# Side-chain changes in a minibinder for a mycobacterial nitroreductase

The target is the deazaflavin-dependent nitroreductase of Mycobacterium tuberculosis. The site is a helical stretch rich in aromatic and basic residues, together with nearby loops and strand residues. All structures and binding effects here come from computation, not measurement.

Target: MPKSPPRFLNSPLSDFFIKWMSRINTWMYRRNDGEGLGGTFQKIPVALLTTTGRKTGQPRVNPLYFLRDGGRVIVAASKGGAEKNPMWYLNLKANPKVQVQIKKEVLDLTARDATDEERAEYWPQLVTMYPSYQDYQSWTDRTIPIVVCEP

Starting binder, 87 residues: SLEREKENLSIILKAMEKALAEKGVEFRFTFTMDDKQKLVVKLEVEILNDGVTQEENDEAFRKQLKKVDHPDIKNIVKRMEKIPDDD

Folding the sequences together gives this model.
């Protein structure tokens, strides 16, 4: 039975929390290549995704949950079930060259949307890893994008 | 060290709590470390005033962070302010 969305979903308060928690996590991660507090969130390993800002051309870094599939890194553009896609998703649609850091490993990859077949494969794995993705999908009419980052 | 990271995180989150309480938002961060030193965070939020903009919350938080007289926190704040906003 899916949980109800938080009252502040799609509000400036949600954006405030996402912004500052992302900045704090990124800073903690970078001090020690994810070997400290920044390396997991809610017990789940975190990667740093770097995209190119579509308006400014500047690097934008976001900590994300991830799956590995061979040389691929798989992430979900969930933004906690919010109505709009996260900005990092819009960035990688504009410029698909991304960098993913997992601990000390730094990967230069090309990002794309998963195909329907890949979504059928990866979405259950994402939900197994982080069951709240199922709640997030229930809170929004948009189909949460699955992004495949590959060599 | 991990304990220093935990202390610094707690100080920052308390500053956030104070800033948002000023704006009519009560929240509580509870965080723990399990046996494997993995962070678990629980966030509980009660909103008494939902007309506040993100910019107003940002300003209140920055003001609270500036009041913290701790060299580690001052350094962390400088580093966080160098991270650009999303675009």
């Amino acid at each position: 039975m899916p949980k109800s969305p938080p009252r502040f979903l799609n509000s400036p308060l949600s954006d405030f929390f996402i912004k500052w928690m992302s900045r704090i996590n990124t800073w903690m991660y970078r001090r020690n290549d994810g070997e400290g507090l920044g390396g997991t969130f809610q017990k789940i390993p975190v990667a740093l995704l770097t995209t190119t800002g579509r308006k400014t051309g500047q690097p934008r870094v976001n900590p994300l949950y991830f799956l590995r599939d061979g040389g691929r890194v798989i992430v979900a553009a969930s933004k906690g079930g919010a109505e709009k896609n996260p900005m990092w998703y819009l960035n990688l649609k504009a410029n698909p060259k991304v960098q993913v850091q997992i601990k000390k490993e730094v990967l230069d990859l090309t990002a794309r949307d998963a195909t329907d077949e890949e979504r059928a494969e990866y979405w259950p794995q994402l939900v197994t890893m982080y069951p709240s993705y199922q709640d997030y999908q229930s809170w929004t009419d948009r189909t949460i994008p699955i992004v495949v980052c590959e060599p | 060290s991990l304990e220093r990271e935990k202390e610094n995180l707690s100080i920052i989150l308390k500053a956030m709590e104070k800033a948002l309480a000023e704006k009519g938002v009560e929240f509580r961060f509870t965080f723990t470390m399990d046996d494997k030193q993995k962070l678990v965070v629980k966030l509980e939020v009660e909103i008494l005033n939902d007309g506040v903009t993100q910019e107003e919350n940002d300003e209140a938080f920055r003001k609270q962070l500036k009041k913290v007289d701790h060299p580690d926190i001052k350094n962390i704040v400088k580093r966080m302010e160098k991270i650009p906003d999303d675009d």

Each variant changes the binder and is compared with the working design, the best one so far.

## N57L

In the binder's second helix, N57 rests against target F16. Would leucine help or hurt the interaction?

Prediction: Help. L57 touches target L13 as well as F16, and a nonpolar side chain probably suits this oily patch better than an amide. N57L joins the working design.

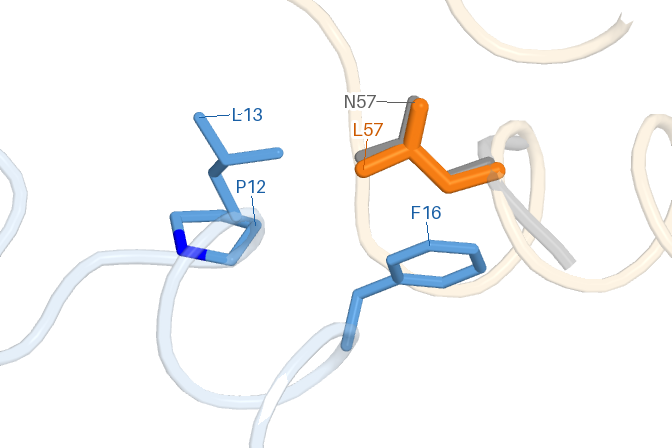
N57L beside target P12, L13 and F16, with the old side chain gray, the new one orange and target residues blue. The close-ups each come from a single predicted structure, whose polar contacts are dashed; the discussion ignores those that don't recur across predictions.

## V25Y

The binder's loop residue V25 touches target L13. Will tyrosine let the binder engage more strongly?

Prediction: No, about as strongly. The ring finds no partner beyond target L13, so its bulk seems to add little. V25 stays.

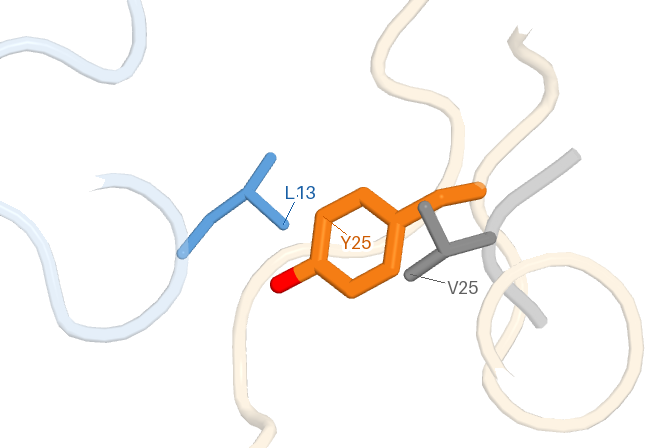
V25Y beside target L13.

## L57F+D58T+M80V

Binder L57 touches target L13 and F16, while D58 forms a salt bridge with target K19 and a hydrogen bond with W20. M80, in the third helix, meets target W20 and R23. How does this variant's affinity compare with the working design's?

Prediction: It falls short. F57 and V80 reach additional residues and T58 keeps the hydrogen bond, but the salt bridge disappears. That loss may be responsible, though it is not isolated here.

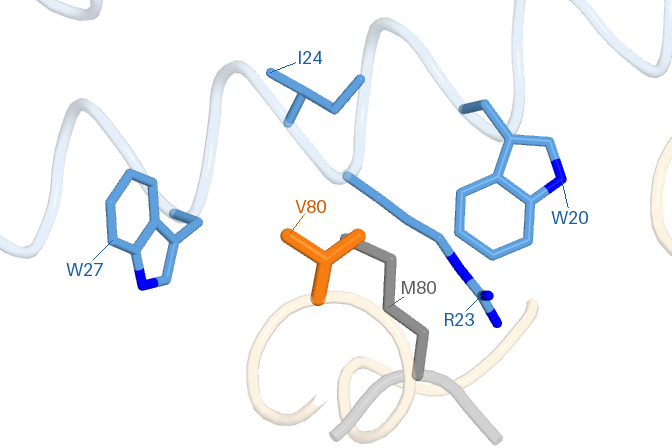
M80V near target W20, R23, I24 and W27, with the old binder overlaid on the new pose.

## R79Y+M80D

Binder R79 has no steady partner, while M80 lies against target W20 and R23. Is this variant an improvement for binding?

Prediction: No, it's on par. D80 pairs with target K19 and R23, and Y79 makes a backbone hydrogen bond to R23. The cost of shielding a charge from water may offset these gains. Neither change is kept.

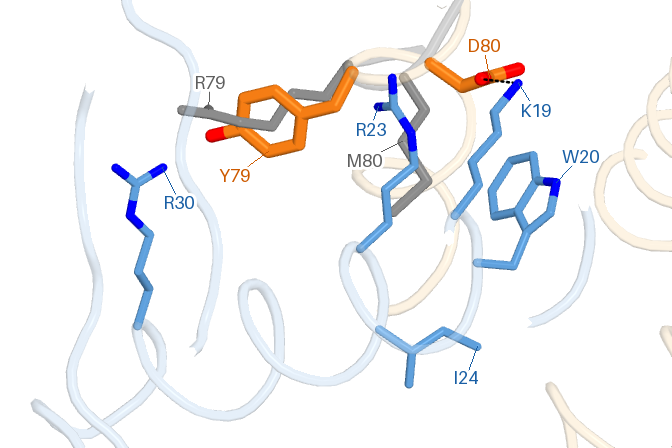
R79Y+M80D near target K19, W20 and R23.

## D58F+I76Y+D87Y

Binder D58 bonds to target K19 and W20, and I76 touches target W27. The terminal D87 hydrogen-bonds with target R54 through T56 and pairs with R60. Would aromatic replacements help or hurt?

Prediction: Hurt. F58 merely leans on target W20, Y76 still meets W27, and Y87 shifts toward target K19 and R23. Removing two acids from a basic surface is a plausible cause.

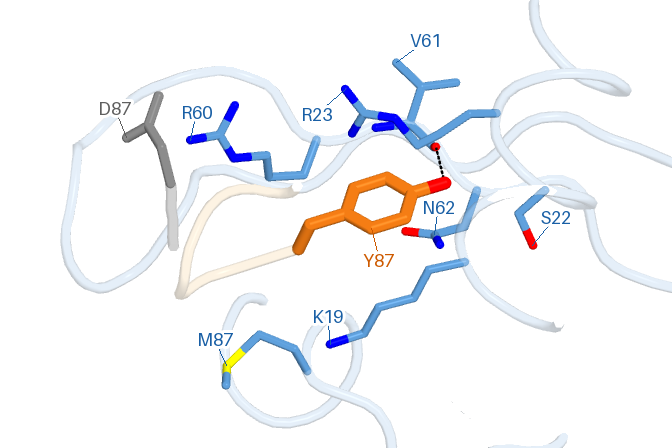
D87Y near target K19, R23, R60 and N62, with the old binder overlaid on the new pose.

## V41I+R79V+M80V

In the binder's second strand, V41 makes a backbone hydrogen bond to target Q42. R79 lacks a steady contact, and M80 meets target W20 and R23. Will these changes strengthen engagement?

Prediction: No, it is far weaker. The model cannot place the binder reliably, leaving no contacts to explain the drop.

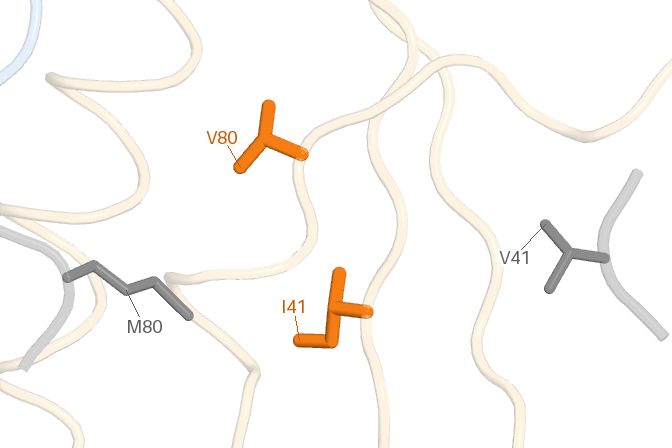
V41I and M80V, with the old binder overlaid on the new pose and no target residue near enough to draw.

## L57W+D86Y+D87Y

Binder L57 touches target L13 and F16. In the tail, D86 and D87 pair with target K55 and R60 respectively. How does this variant compare in affinity?

Prediction: It closely matches the working design, which stays. W57 adds target P12, Y86 makes a backbone hydrogen bond to target R60, and Y87 lies along target G53 through K55, M87 and N91. New packing may compensate for the lost salt bridges.

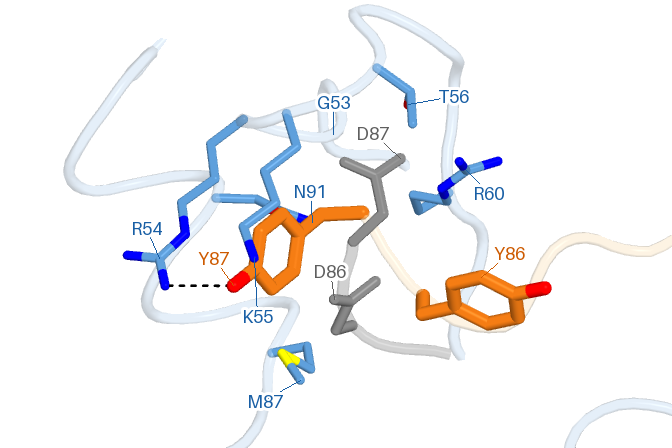
D86Y and D87Y near target R54, K55, R60, M87 and N91.

## Q54I+L57M+I83Y

Binder Q54 contacts target P12, D15 and F16, L57 contacts target L13 and F16, and I83 rests on target R60. Does this variant improve binding?

Prediction: No, it's a slight step backward. Target P12 passes from position 54 to M57, and Y83 only grazes target R23 and R60. The contacts reveal no clear cause.

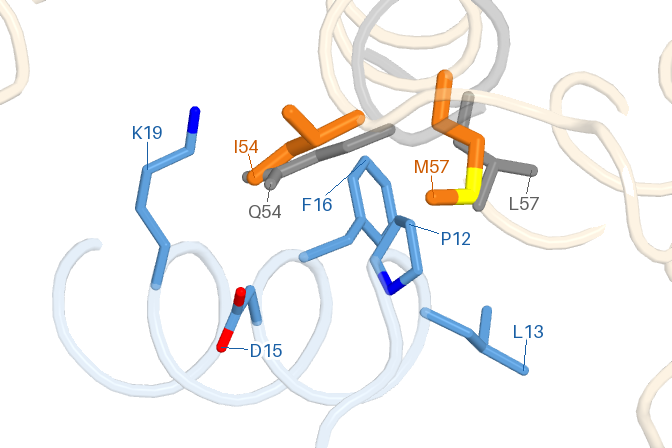
Q54I and L57M near target P12, L13, D15 and F16.

## M16E

In the binder's first helix, M16 sits against target F16 and F17. Would glutamate help or hurt?

Prediction: Hurt, badly. No dependable bound arrangement emerges, probably because a charge is costly to bury against two phenylalanines.

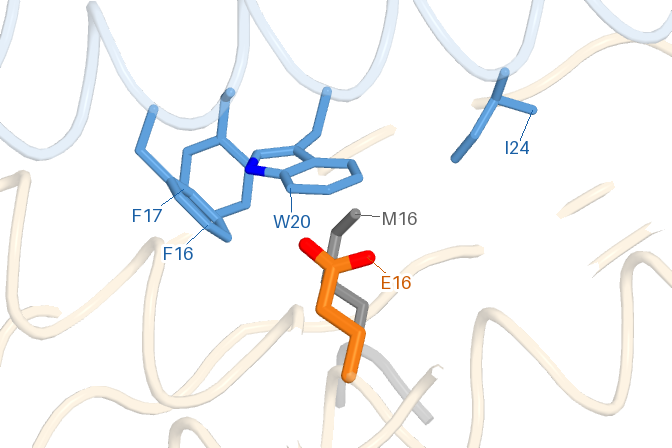
M16E near target F16, F17, W20 and I24.

## R79D

Binder R79 makes no lasting contact. Will reversing its charge let the binder engage more strongly?

Prediction: No, about as strongly. D79 hydrogen-bonds to target W27 and pairs with R31, but binder D72 loses its own bridge to R31, suggesting an even trade. R79 stays.

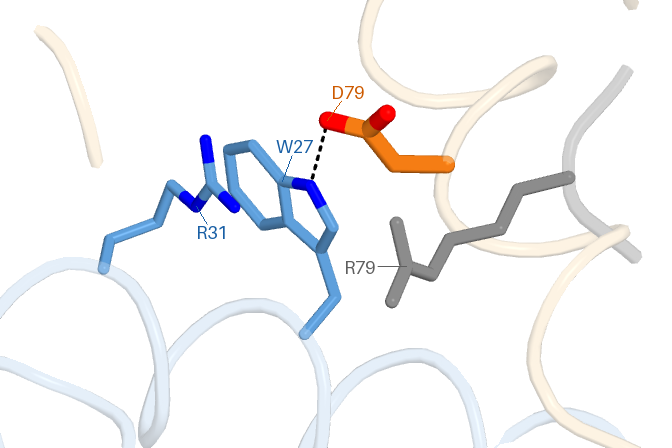
R79D near target W27 and R31, with the old binder overlaid on the new pose.

## L57M+D85W

Binder L57 touches target L13 and F16, while D85 in the tail pairs with target K19 and R23. Where does this variant's affinity stand?

Prediction: Close to the working design's. M57 adds target P12, and W85 rests on target K19 without the salt bridges, which appear dispensable in this combination. Neither change is kept.

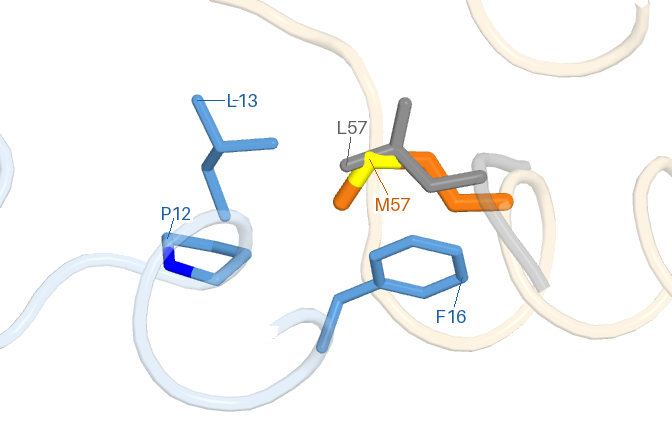
L57M beside target P12, L13 and F16.

## I83Q+D86W+D87H

In the binder's tail, I83 touches target R60, D86 pairs with target K55, and D87 holds its hydrogen-bond network. Is this variant an improvement for binding?

Prediction: No, it's a large step backward. Q83 makes little contact, while W86 and H87 move to target K19, W20 and R23. Displacement of the tail may explain the loss.

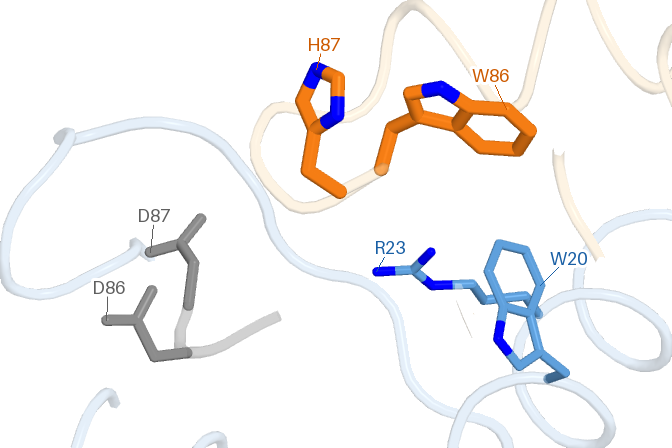
D86W and D87H near target W20 and R23, with the old binder overlaid on the new pose.

## D58I

In the second helix, binder D58 bonds to target K19 and W20. Would isoleucine help or hurt?

Prediction: Hurt, greatly. The binder's placement becomes uncertain. Isoleucine's side chain can form neither a salt bridge nor a hydrogen bond, suggesting that this polar anchor matters.

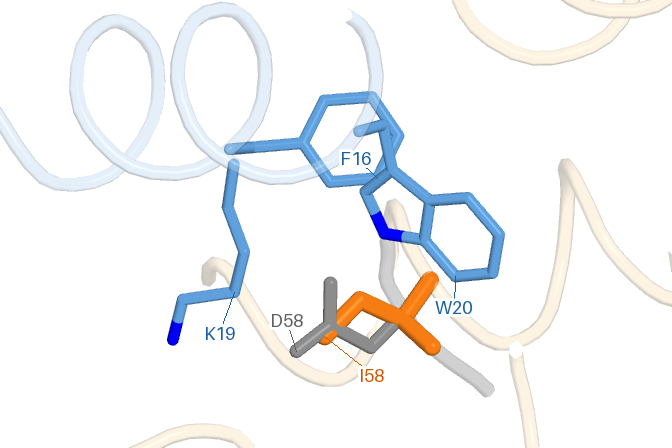
D58I near target F16, K19 and W20.

## R62Y

Binder R62 leans on target W20, near the like charges of K19 and R23. Will tyrosine let the binder engage more strongly?

Prediction: No, about as strongly. Y62 keeps the contact with target W20 and removes the repulsion, which apparently costs little. R62 stays.

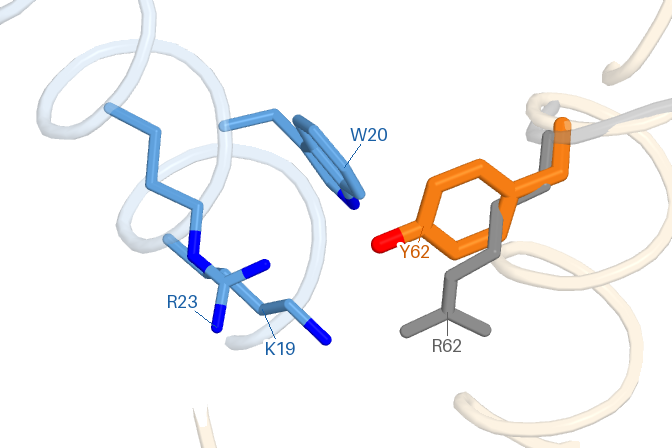
R62Y near target K19, W20 and R23.

## L57V+R62W+M80D

Binder L57 touches target L13 and F16, while R62 and M80 both sit by target W20 and R23. How does this variant compare in affinity?

Prediction: It closely matches the working design and is not adopted. V57 loses target L13, W62 keeps target W20, and D80 pairs with target R23. Gains and losses may cancel.

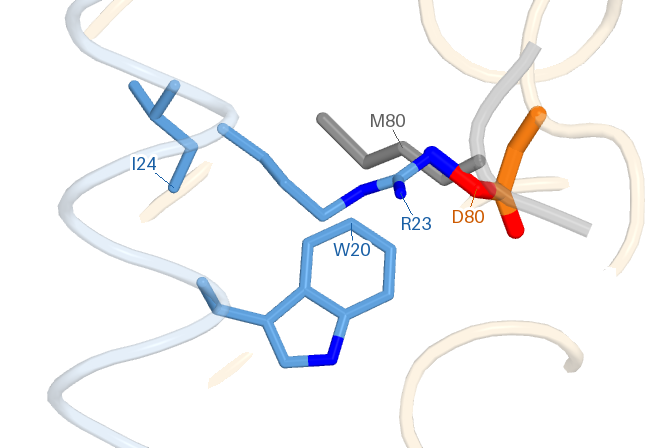
M80D near target W20, R23 and I24.

## L57I+D86W

Binder L57 covers target L13 and F16, and D86 pairs with target K55. Does this variant improve binding?

Prediction: No, it's far worse. I57 loses target L13, and W86 relocates to target I18, K19, S22, N62 and W88. Both variants containing D86W fare badly, which casts suspicion on it without isolating it.

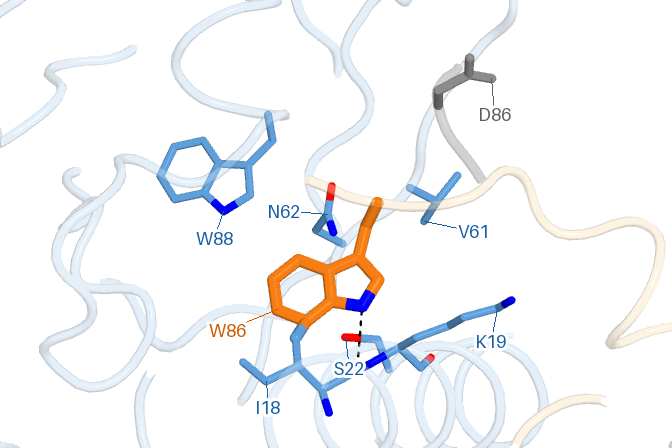
D86W near target I18, K19, S22 and W88, with the old binder overlaid on the new pose.

## L43M+I76F

Binder L43, in the second strand, touches target F17, and I76, in the third helix, touches target W27. Would these changes help or hurt?

Prediction: Help. F76 spans target W20, I24 and W27, while M43 only brushes target M21. The ring's wider coverage is a plausible reason, though neither change is tested alone. Both enter the working design.

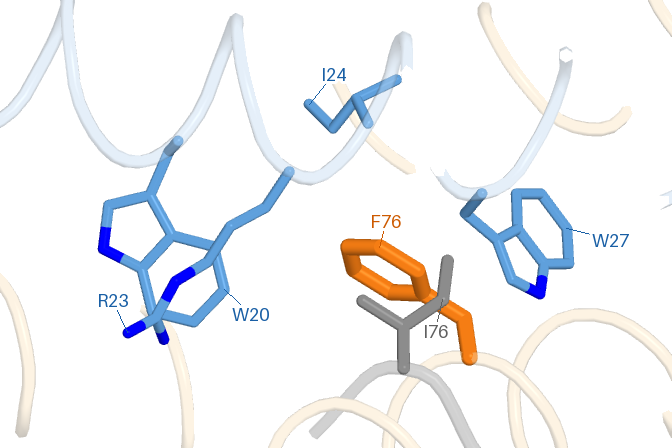
I76F near target W20, R23, I24 and W27.

## M33V+Q37A+V41L

On the binder's strands, M33 and Q37 skim target L37, and V41 makes a backbone hydrogen bond to target Q42. Will this variant engage more strongly?

Prediction: Yes, more strongly. V33 settles against target L37, A37 makes only light contact, and L41 adds target F41 while keeping the backbone bond. Closer nonpolar packing may explain the joint gain. All three are kept.

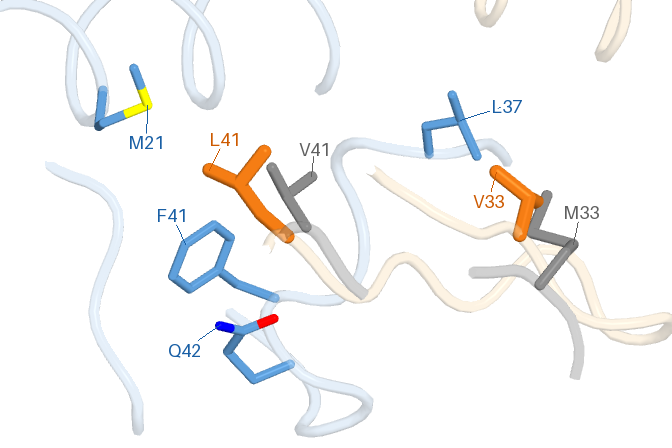
M33V and V41L near target M21, L37, F41 and Q42.

## What the target asks of a binder

The best design overall carries M33V+Q37A+V41L+L43M+N57L+I76F. It is predicted to bind far better than the start, with a confidently modelled interface.

Final binder: SLEREKENLSIILKAMEKALAEKGVEFRFTFTVDDKAKLVLKMEVEILNDGVTQEELDEAFRKQLKKVDHPDIKNFVKRMEKIPDDD

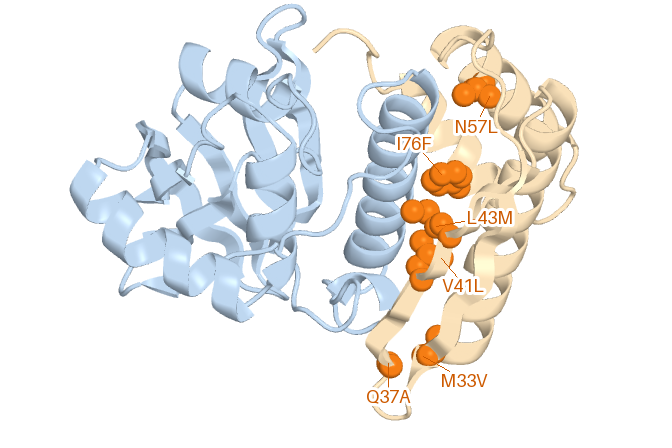
The final complex, with the target pale blue, the binder pale orange and side chains that differ from the start as orange spheres.

The predictions favor nonpolar coverage of target L13, F16, F17, W20, I24 and W27, supplied by binder M16, L20, L57, F61 and F76. Along the target's loop, they favor aliphatic side chains at binder positions 33 and 41, with backbone hydrogen bonds from positions 39 and 41.

They also favor aspartate at binder position 58, facing target K19 and W20, since every variant replacing it fares worse. The acidic tail complements target K19, R23 and R60, although some aromatic replacements there are tolerated.

The predictions argue against glutamate at binder position 16 and, less certainly, tryptophan at 86 or valine at 80, both seen only alongside other changes. Extra bulk at 25, aromatics at 62 and new salt bridges from 79 or 80 bring no expected gain in the variants tried.